# Varying a minibinder against a Rieske domain protein

Our target was a Rieske domain-containing protein from Alteromonadales.

Target sequence: MEQKMANELNVFYPAAGKCSARIKIEQVKETANPDVLVGKAQLPLTDHVGKVVIYKTILQDGSIDLRAVSAYCPHQGYDISKDPLKADGNVYCSLHRRPICIYSEYNQAFAVENSGDEYWIIEN

Starting binder sequence: QPPLALSELSPGRRYYVLQNLYFVLANHGEDAVREVLRRFYPEYYEHREETFRFLREYARRVEQ

Predicted complex (target, then binder):
């Protein structure tokens, strides 16, 4: 059985974020990093609209995997959109060494689909 | 400055910590939360009774 692999990652776990209905990510904007977008959404299991980061990863078969997480560092709410995704599937806050898990085993990521210029968190 | 327990953080900072931990709990279960705390948040693990109390309070808030 062949697992999906990304060119620059050592791990690739399925997006674990549970979502019972599609959620549109609003106000999606490019960042200086072509593999990172930002937008706004009320993520499942939250009580407010917040900033989200969308990561784009090109898989070995050429397809694109998109994932969204809350933009805010768990330690102090620091915006992680400018921190690099590491090969272990995590982003580490530059001020703290605390991970935001994107592709790793205990990831907090929501699967995303793109249609035109719209990005949607999809059911999982 | 020494690492702070959750009770020592401002409510705003505590909220984002709990949000992150609650995602782990909801998606991966309590054993995963314990492992994440041991690896990345030893100060919250040291005070794990209070950490799980705050986490249950967060759960009640967001599940309504």
């Amino acid at each position: 059985m062949e697992q999906k692999m990304a060119n620059e990652l050592n791990v690739f776990y399925p997006a674990a974020g549970k979502c019972s209905a599609r959620i549109k990510i609003e106000q999606v904007k490019e960042t200086a990093n072509p593999d990172v977008l930002v937008g706004k959404a009320q993520l499942p299991l939250t009580d407010h609209v917040g900033k989200v980061v969308i990561y784009k990863t090109i898989l070995q078969d050429g397809s694109i995997d998109l994932r969204a997480v809350s933009a805010y560092c768990p330690h102090q709410g620091y915006d992680i959109s400018k921190d690099p995704l590491k090969a272990d599937g995590n982003v580490y806050c530059s001020l703290h060494r605390r991970p935001i898990c994107i592709y790793s085993e205990y990831n907090q990521a929501f699967a995303v689909e793109n249609s035109g210029d719209e990005y949607w968190i999809i059911e999982n | 400055q020494p690492p702070l327990a959750l009770s020592e953080l401002s409510p705003g900072r505590r909220y984002y910590v709990l949000q992150n931990l609650y995602f782990v709990l909801a998606n991966h279960g309590e054993d995963a939360v314990r492992e994440v705390l041991r690896r990345f948040y030893p100060e919250y693990y040291e005070h794990r009774e209070e950490t799980f109390r705050f986490l249950r309070e967060y759960a009640r808030r967001v599940e309504q």

Every verdict on binding here, like every structure, came from prediction rather than measurement.

## 1. Y41D

We begin with the binder loop mutation Y41D, which brought a large predicted gain over the starting design. Tyr41 had rested against the target's Pro74 and Arg98, whereas Asp41 formed a salt bridge with that arginine. Pairing opposite charges plausibly helped, although contacts also shifted elsewhere. This candidate became the best design so far.

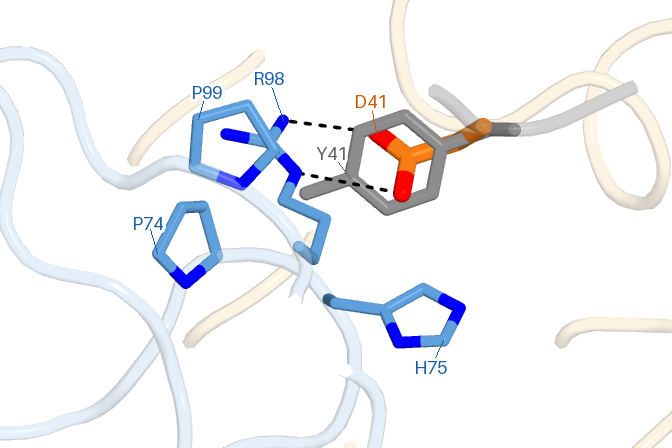
Y41D is shown with the old side chain in gray, the new one in orange, and target residues Pro74, His75, Arg98 and Pro99 in blue. Here and below, any dashes link polar atoms that lie close in one sampled model; some don't hold up in repeat predictions, and the text doesn't count them.

## 2. F40D

Next door, in the binder's second helix, F40D sharply decreased predicted affinity. Phe40 had lain against the target's Arg98, Pro99, Cys101 and Tyr106, and with aspartate the binder could not be placed reliably. A small, charged group probably could not replace the broad ring, even with an arginine nearby. Phe40 stayed.

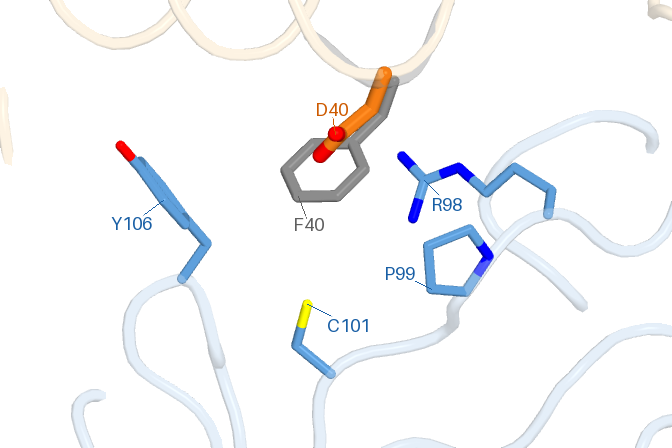
The F40D variant is laid onto the earlier design's pose, beside target residues Arg98, Pro99, Cys101 and Tyr106.

## 3. P3I and D41E

This candidate paired two loop mutations, P3I and D41E, and greatly underperformed the best design so far in silico. Binder Pro3 had touched target Gln76, while binder Asp41 held the salt bridge to target Arg98. The variant gave no dependable binding arrangement. Losing proline's rigidity or lengthening the acidic side chain might have been responsible, but we cannot separate the two. Neither was kept.

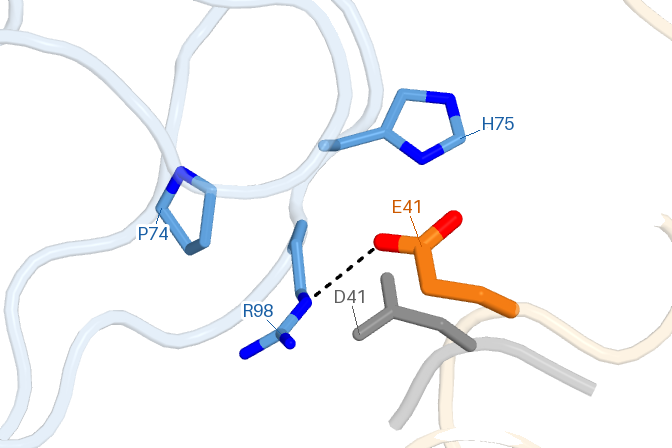
D41E appears with target residues Pro74, His75 and Arg98.

## 4. Y44F

Y44F, in the binder's third helix, was computed to be strongly unfavorable and was dropped. Notice how little chemistry changed: only a hydroxyl was removed. Phenylalanine still leaned on target His75, but it could not make tyrosine's hydrogen bond to that residue's backbone. Some contacts elsewhere disappeared too, suggesting that the bond helped seat the binder.

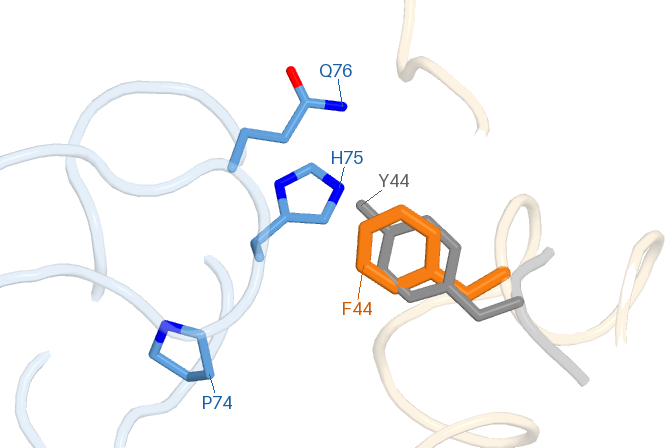
Target residues Pro74, His75 and Gln76 accompany Y44F.

## 5. R39I and D41Q

With R39I and D41Q together, predicted affinity increased. In the binder's second helix, Ile39 met target Tyr106, as arginine had. Binder Gln41 gave up the salt bridge, instead hydrogen bonding to the backbone of target Pro74 and resting against His75 beside it. Meanwhile, binder Glu43 paired with target Arg98, as it had in the starting design.

The binder may therefore have benefited from adding a backbone bond while still satisfying the arginine, though neither mutation can take the credit alone. Both entered the best design so far.

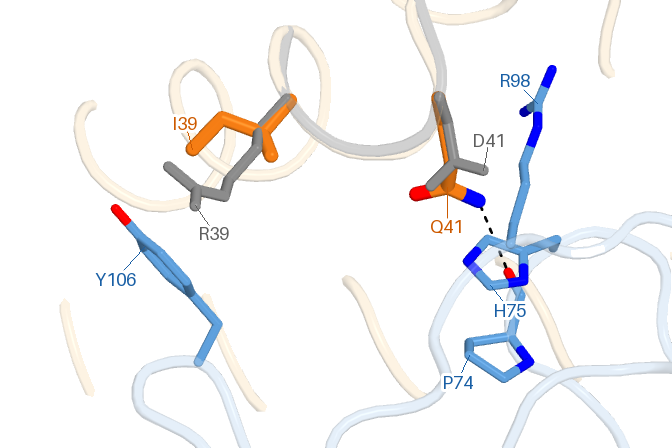
D41Q and R39I are drawn with target residues Pro74, His75, Arg98 and Tyr106.

## 6. Y22T

Now to the binder's first helix, where Y22T produced a large predicted loss. Both tyrosine and threonine touched target Leu45, so the partner was unchanged. Threonine probably covered the leucine less well, and its branching near the backbone is also less suited to a helix. Tyr22 was retained.

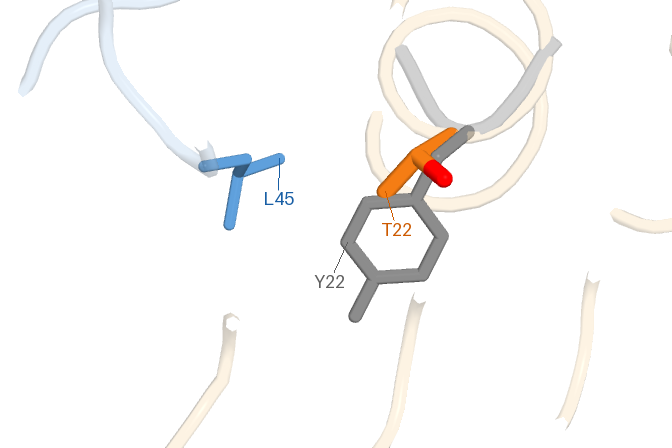
Y22T is seen beside target Leu45.

## 7. N27Q

Predicted affinity decreased steeply with N27Q, farther along that helix. Binder Asn27 had contacted the target's Lys18 and hydrogen bonded to its Gln108. Glutamine offered the same amide on a longer arm, which may have fitted poorly, but the modelled complex was too uncertain to tell us. The mutation was discarded.

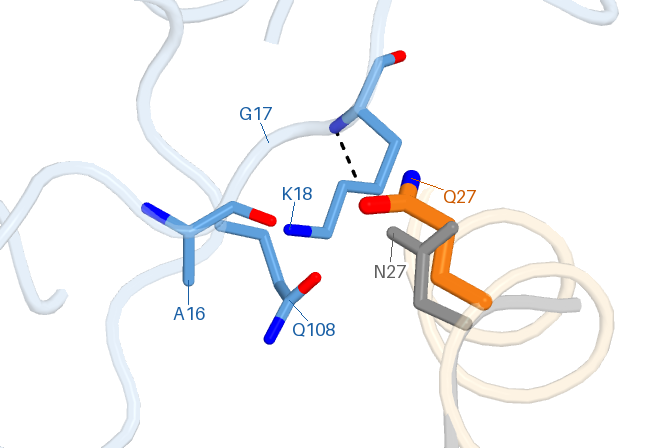
This view shows N27Q with target residues Ala16, Gly17, Lys18 and Gln108.

## 8. G12E

The G12E candidate outperformed the best design so far in silico and took its place. Neither glycine nor glutamate kept up any contact with the target, so direct interactions did not explain the result. Position 12 lay in the binder's first helix, and replacing flexible glycine may have steadied it.

Along that helix, binder Gln19 gained a hydrogen bond to target Gln108, and binder Asn20 gained one to the backbone of target Tyr106, although binder Tyr16 and Phe23 lost some packing.

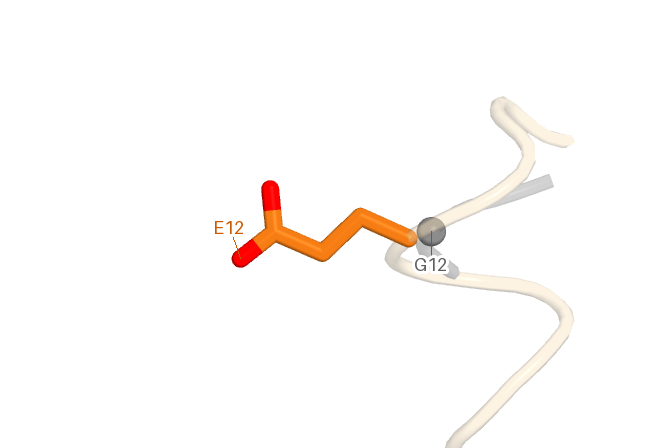
G12E is shown with no target residue close enough to be drawn.

## 9. Y22I

Back at binder position 22, Y22I was computed to be unfavorable and was not carried forward. Isoleucine still reached target Leu45, but binder Phe23 lost its contact with the same leucine. Hydrophobic character alone apparently was not enough. As with threonine, the branched side chain may have been a poor substitute for tyrosine's flat ring.

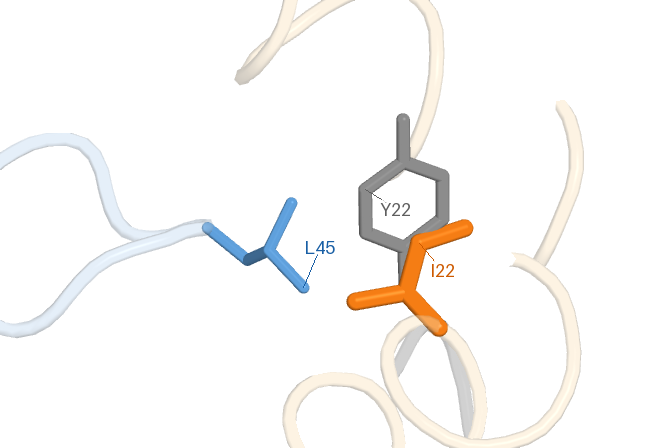
Target Leu45 is drawn next to Y22I.

## 10. V62S

A large predicted loss followed V62S, in the binder's fourth helix. Valine had nestled against the target's Leu45, Thr46 and Asp47, whereas serine made no lasting contact. Neighboring binder Arg61 also lost its salt bridge to target Asp47. The small hydrophobic side chain seemed to hold this end of the helix against the target loop, and Val62 stayed.

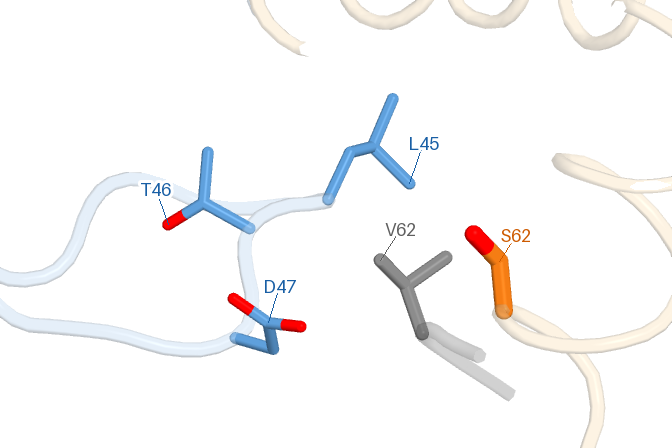
V62S appears alongside target residues Leu45, Thr46 and Asp47.

## 11. N20H

N20H, in the first helix, decreased predicted affinity. Consider what binder Asn20 had been doing: it touched target Pro74 and hydrogen bonded to the target's Asn107 and to the backbone at Tyr106 and Gln108. Histidine preserved the Pro74 and Tyr106 interactions but lost the others. The compact amide, able to donate and accept bonds, probably matched this polar site better, and it was kept.

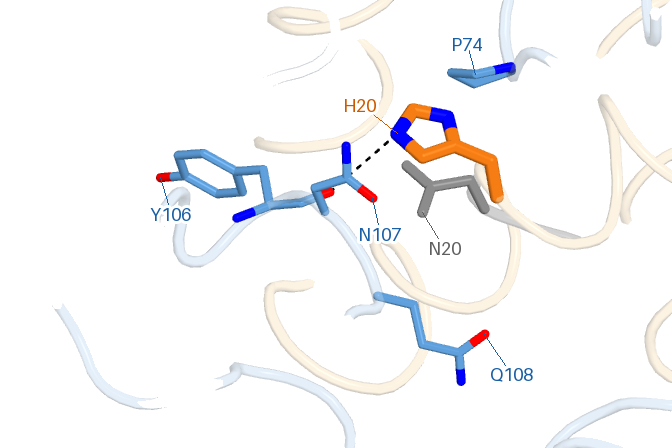
N20H is shown among target residues Pro74, Tyr106, Asn107 and Gln108.

## 12. Y15S and Y22W

Combining Y15S and Y22W in the first helix was computed to be highly unfavorable. Binder Tyr15 had both packed against and hydrogen bonded to the target's Asp47 and His48, while serine only grazed His48. Binder Trp22 maintained the contact with target Leu45. The missing interactions made position 15 the likelier cause, but the bulkier tryptophan could have contributed. Both mutations were left behind.

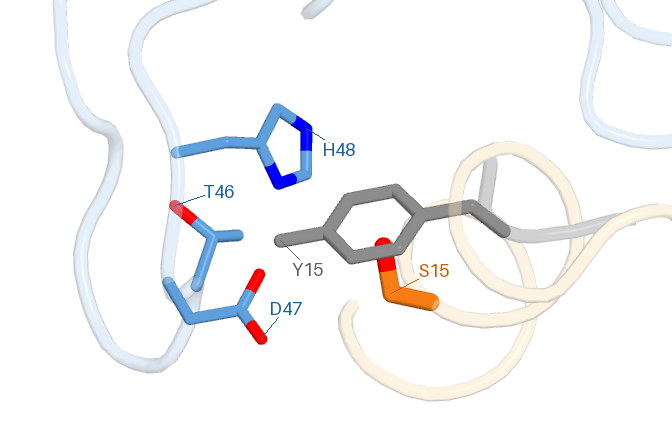
Y15S is pictured with target residues Thr46, Asp47 and His48.

## 13. P2S

P2S, in the binder's opening loop, left predicted affinity essentially unchanged. Serine kept proline's contact with target His96 and added a hydrogen bond to it. Such a bond need not pay off, since near a flexible chain end it may merely replace one with water. The best design so far kept Pro2.

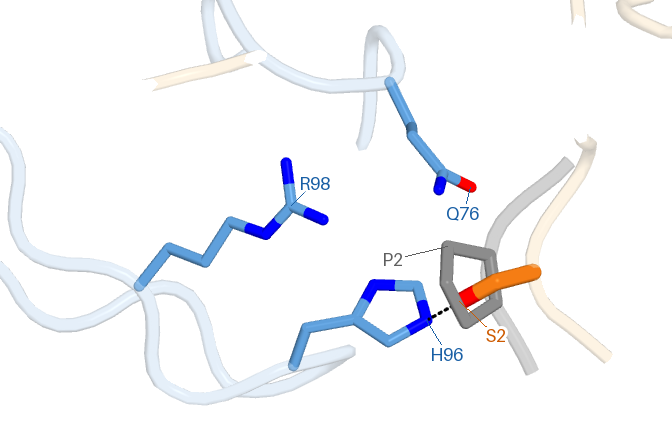
Target residues Gln76, His96 and Arg98 are drawn with P2S.

## 14. Y15L

The Y15L candidate underperformed by a wide margin in silico and was set aside. Leucine still touched target His48, but tyrosine's hydrogen bonds to that residue and to target Asp47 were gone. Here binder position 15 changed alone, giving us better grounds to infer that this site needed tyrosine's reach and polar tip as well as a surface for packing.

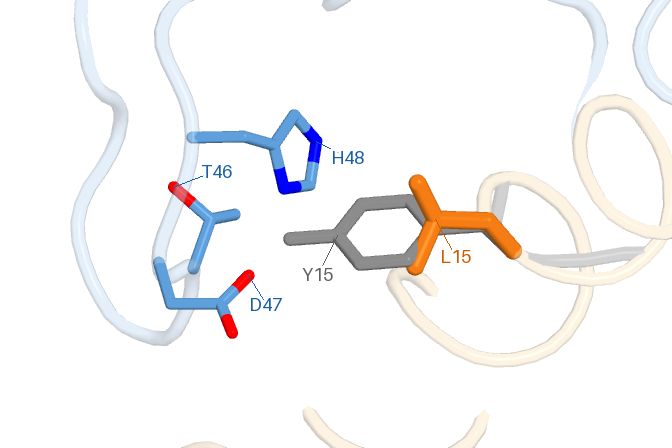
Y15L is displayed beside target residues Thr46, Asp47 and His48.

## 15. E43W

In the binder's third helix, E43W was computed to be about neutral. Glutamate's salt bridge with target Arg98 gave way to tryptophan lying against the same residue. Aromatic rings can associate well with arginine, so one interaction may have compensated for the other. Glu43 remained in the best design so far.

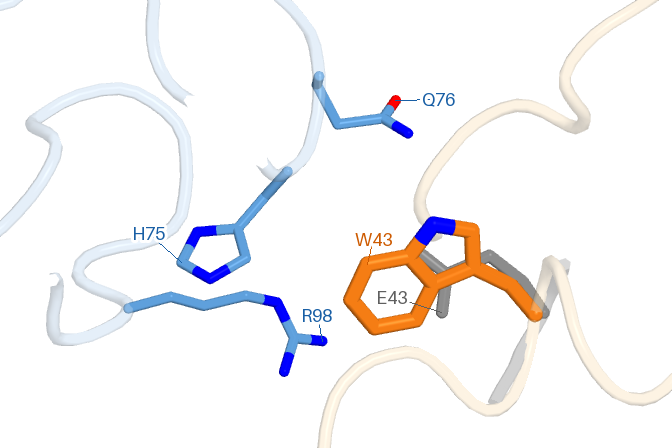
This close-up shows E43W with target residues His75, Gln76 and Arg98.

## 16. Y15H and V17L

Y15H and V17L, both in the first helix, together caused a heavy predicted loss. Binder Tyr15 had engaged the target's Asp47 and His48, and binder Val17 had fitted against its Pro74, His75 and Gln76. No trustworthy placement emerged for this candidate. Histidine may have been too short, or leucine too bulky, but the cause remained unresolved and neither was adopted.

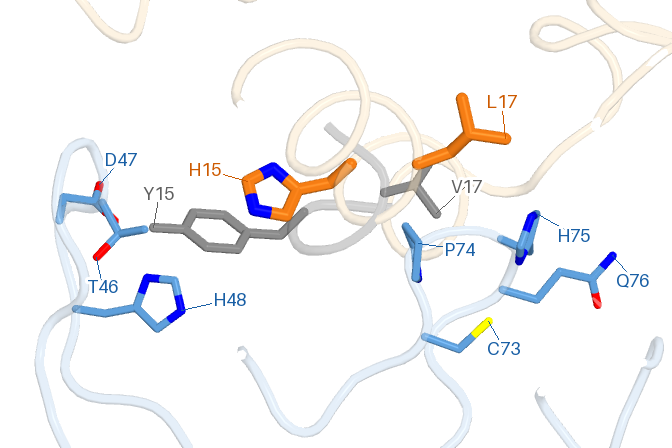
V17L and Y15H appear with target residues Thr46, Asp47, His48, Cys73, Pro74, His75 and Gln76.

## 17. V62K

Returning to the fourth helix, we saw predicted affinity decrease greatly with V62K. Lysine hydrogen bonded to the backbone of target Leu45, but surrendered valine's packing across the target's Leu45, Thr46 and Asp47. Together with the serine result, this suggested that a snug nonpolar fit mattered more here than a polar bond. Valine was again retained.

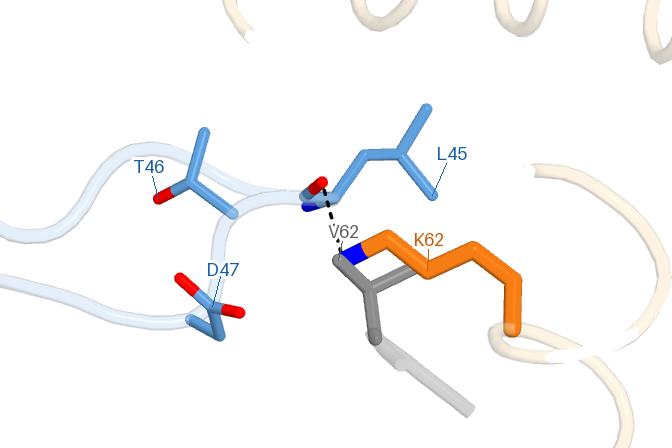
V62K is viewed with target residues Leu45, Thr46 and Asp47.

## 18. Y16M

The first-helix mutation Y16M underperformed the best design so far in silico. Methionine kept tyrosine's contact with target Tyr72 and also reached target Gly77, but the hydrogen bond to target His48 vanished. So did the bond from binder Gln19 to target Gln108. Flexible packing apparently did not make up for the ring and its hydroxyl, and Tyr16 stayed.

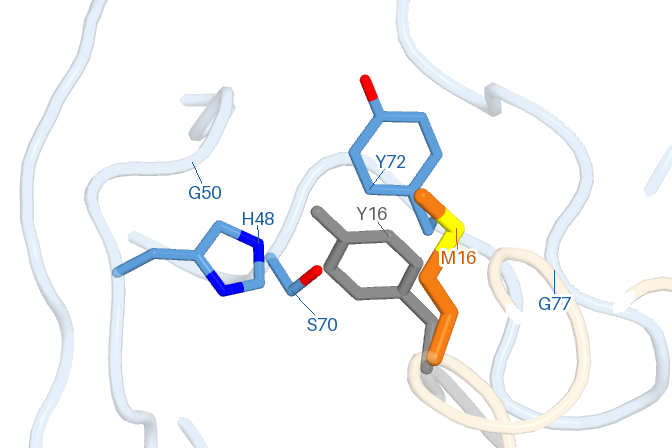
Y16M is drawn among target residues His48, Gly50, Ser70, Tyr72 and Gly77.

## 19. N20I and Y58I

The pair N20I and Y58I was computed to be very unfavorable. Binder Asn20 had bonded to the target loop from Tyr106 to Gln108, and binder Tyr58, in the fourth helix, to the backbone of target Leu45. Isoleucine side chains cannot form hydrogen bonds, which offers a plausible explanation. However, the binder's position became uncertain, and neither mutation was tested alone. Neither was carried forward.

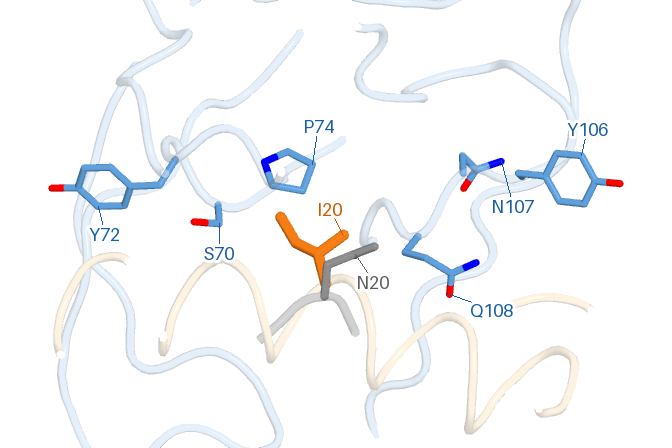
N20I is shown with target residues Ser70, Tyr72, Pro74, Tyr106, Asn107 and Gln108.

## What the predictions favored

The best design overall was candidate 8, which differed from the start by G12E, R39I and Y41Q. It far outperformed the starting binder in silico, and its interface was modelled with confidence.

Final binder sequence: QPPLALSELSPERRYYVLQNLYFVLANHGEDAVREVLRIFQPEYYEHREETFRFLREYARRVEQ

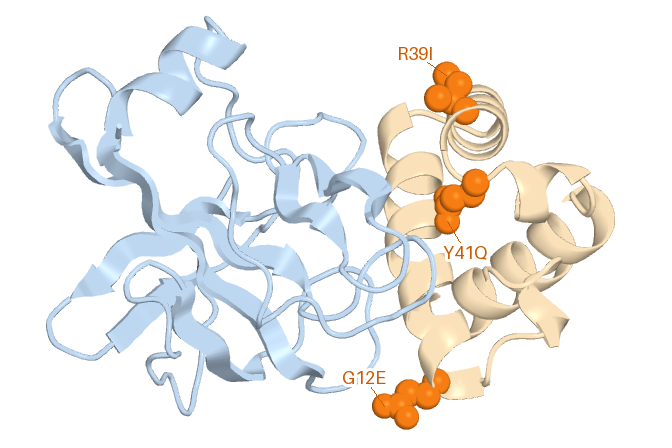
The whole final complex is shown with the target in pale blue, the binder in pale orange and the side chains that differ from the start as orange spheres.

So what did this target want from a binder? Along the target loop from Leu45 to His48, the predictions favored tyrosines and close packing. The binder's Tyr15 and Tyr16 supplied rings with hydrogen-bonding tips, its Tyr22 covered the leucine, and its Val62 provided a compact nonpolar fit. Binder Tyr58 and Arg61 added polar contacts there, though their individual worth was not isolated.

Near the target's Tyr106 to Gln108, the predictions preferred the short amide of asparagine at binder positions 20 and 27. At target Pro74 and His75, the favored design offered hydrogen bonds to the backbone from binder Gln41 and Tyr44, with binder Val17 packed alongside. Remember that Gln41 arrived with Ile39, so their predicted benefit was shared. Near target Arg98, phenylalanine was preferred over aspartate at binder position 40, while position 43 accepted either glutamate or tryptophan. Away from direct contact, glutamate was favored over glycine at binder position 12, perhaps for helix stability.

The predictions argued against removing these rings and hydroxyls, enlarging the asparagines, or putting a polar side chain at binder position 62. A new hydrogen bond did not by itself ensure a predicted gain, especially when it came at the expense of packing.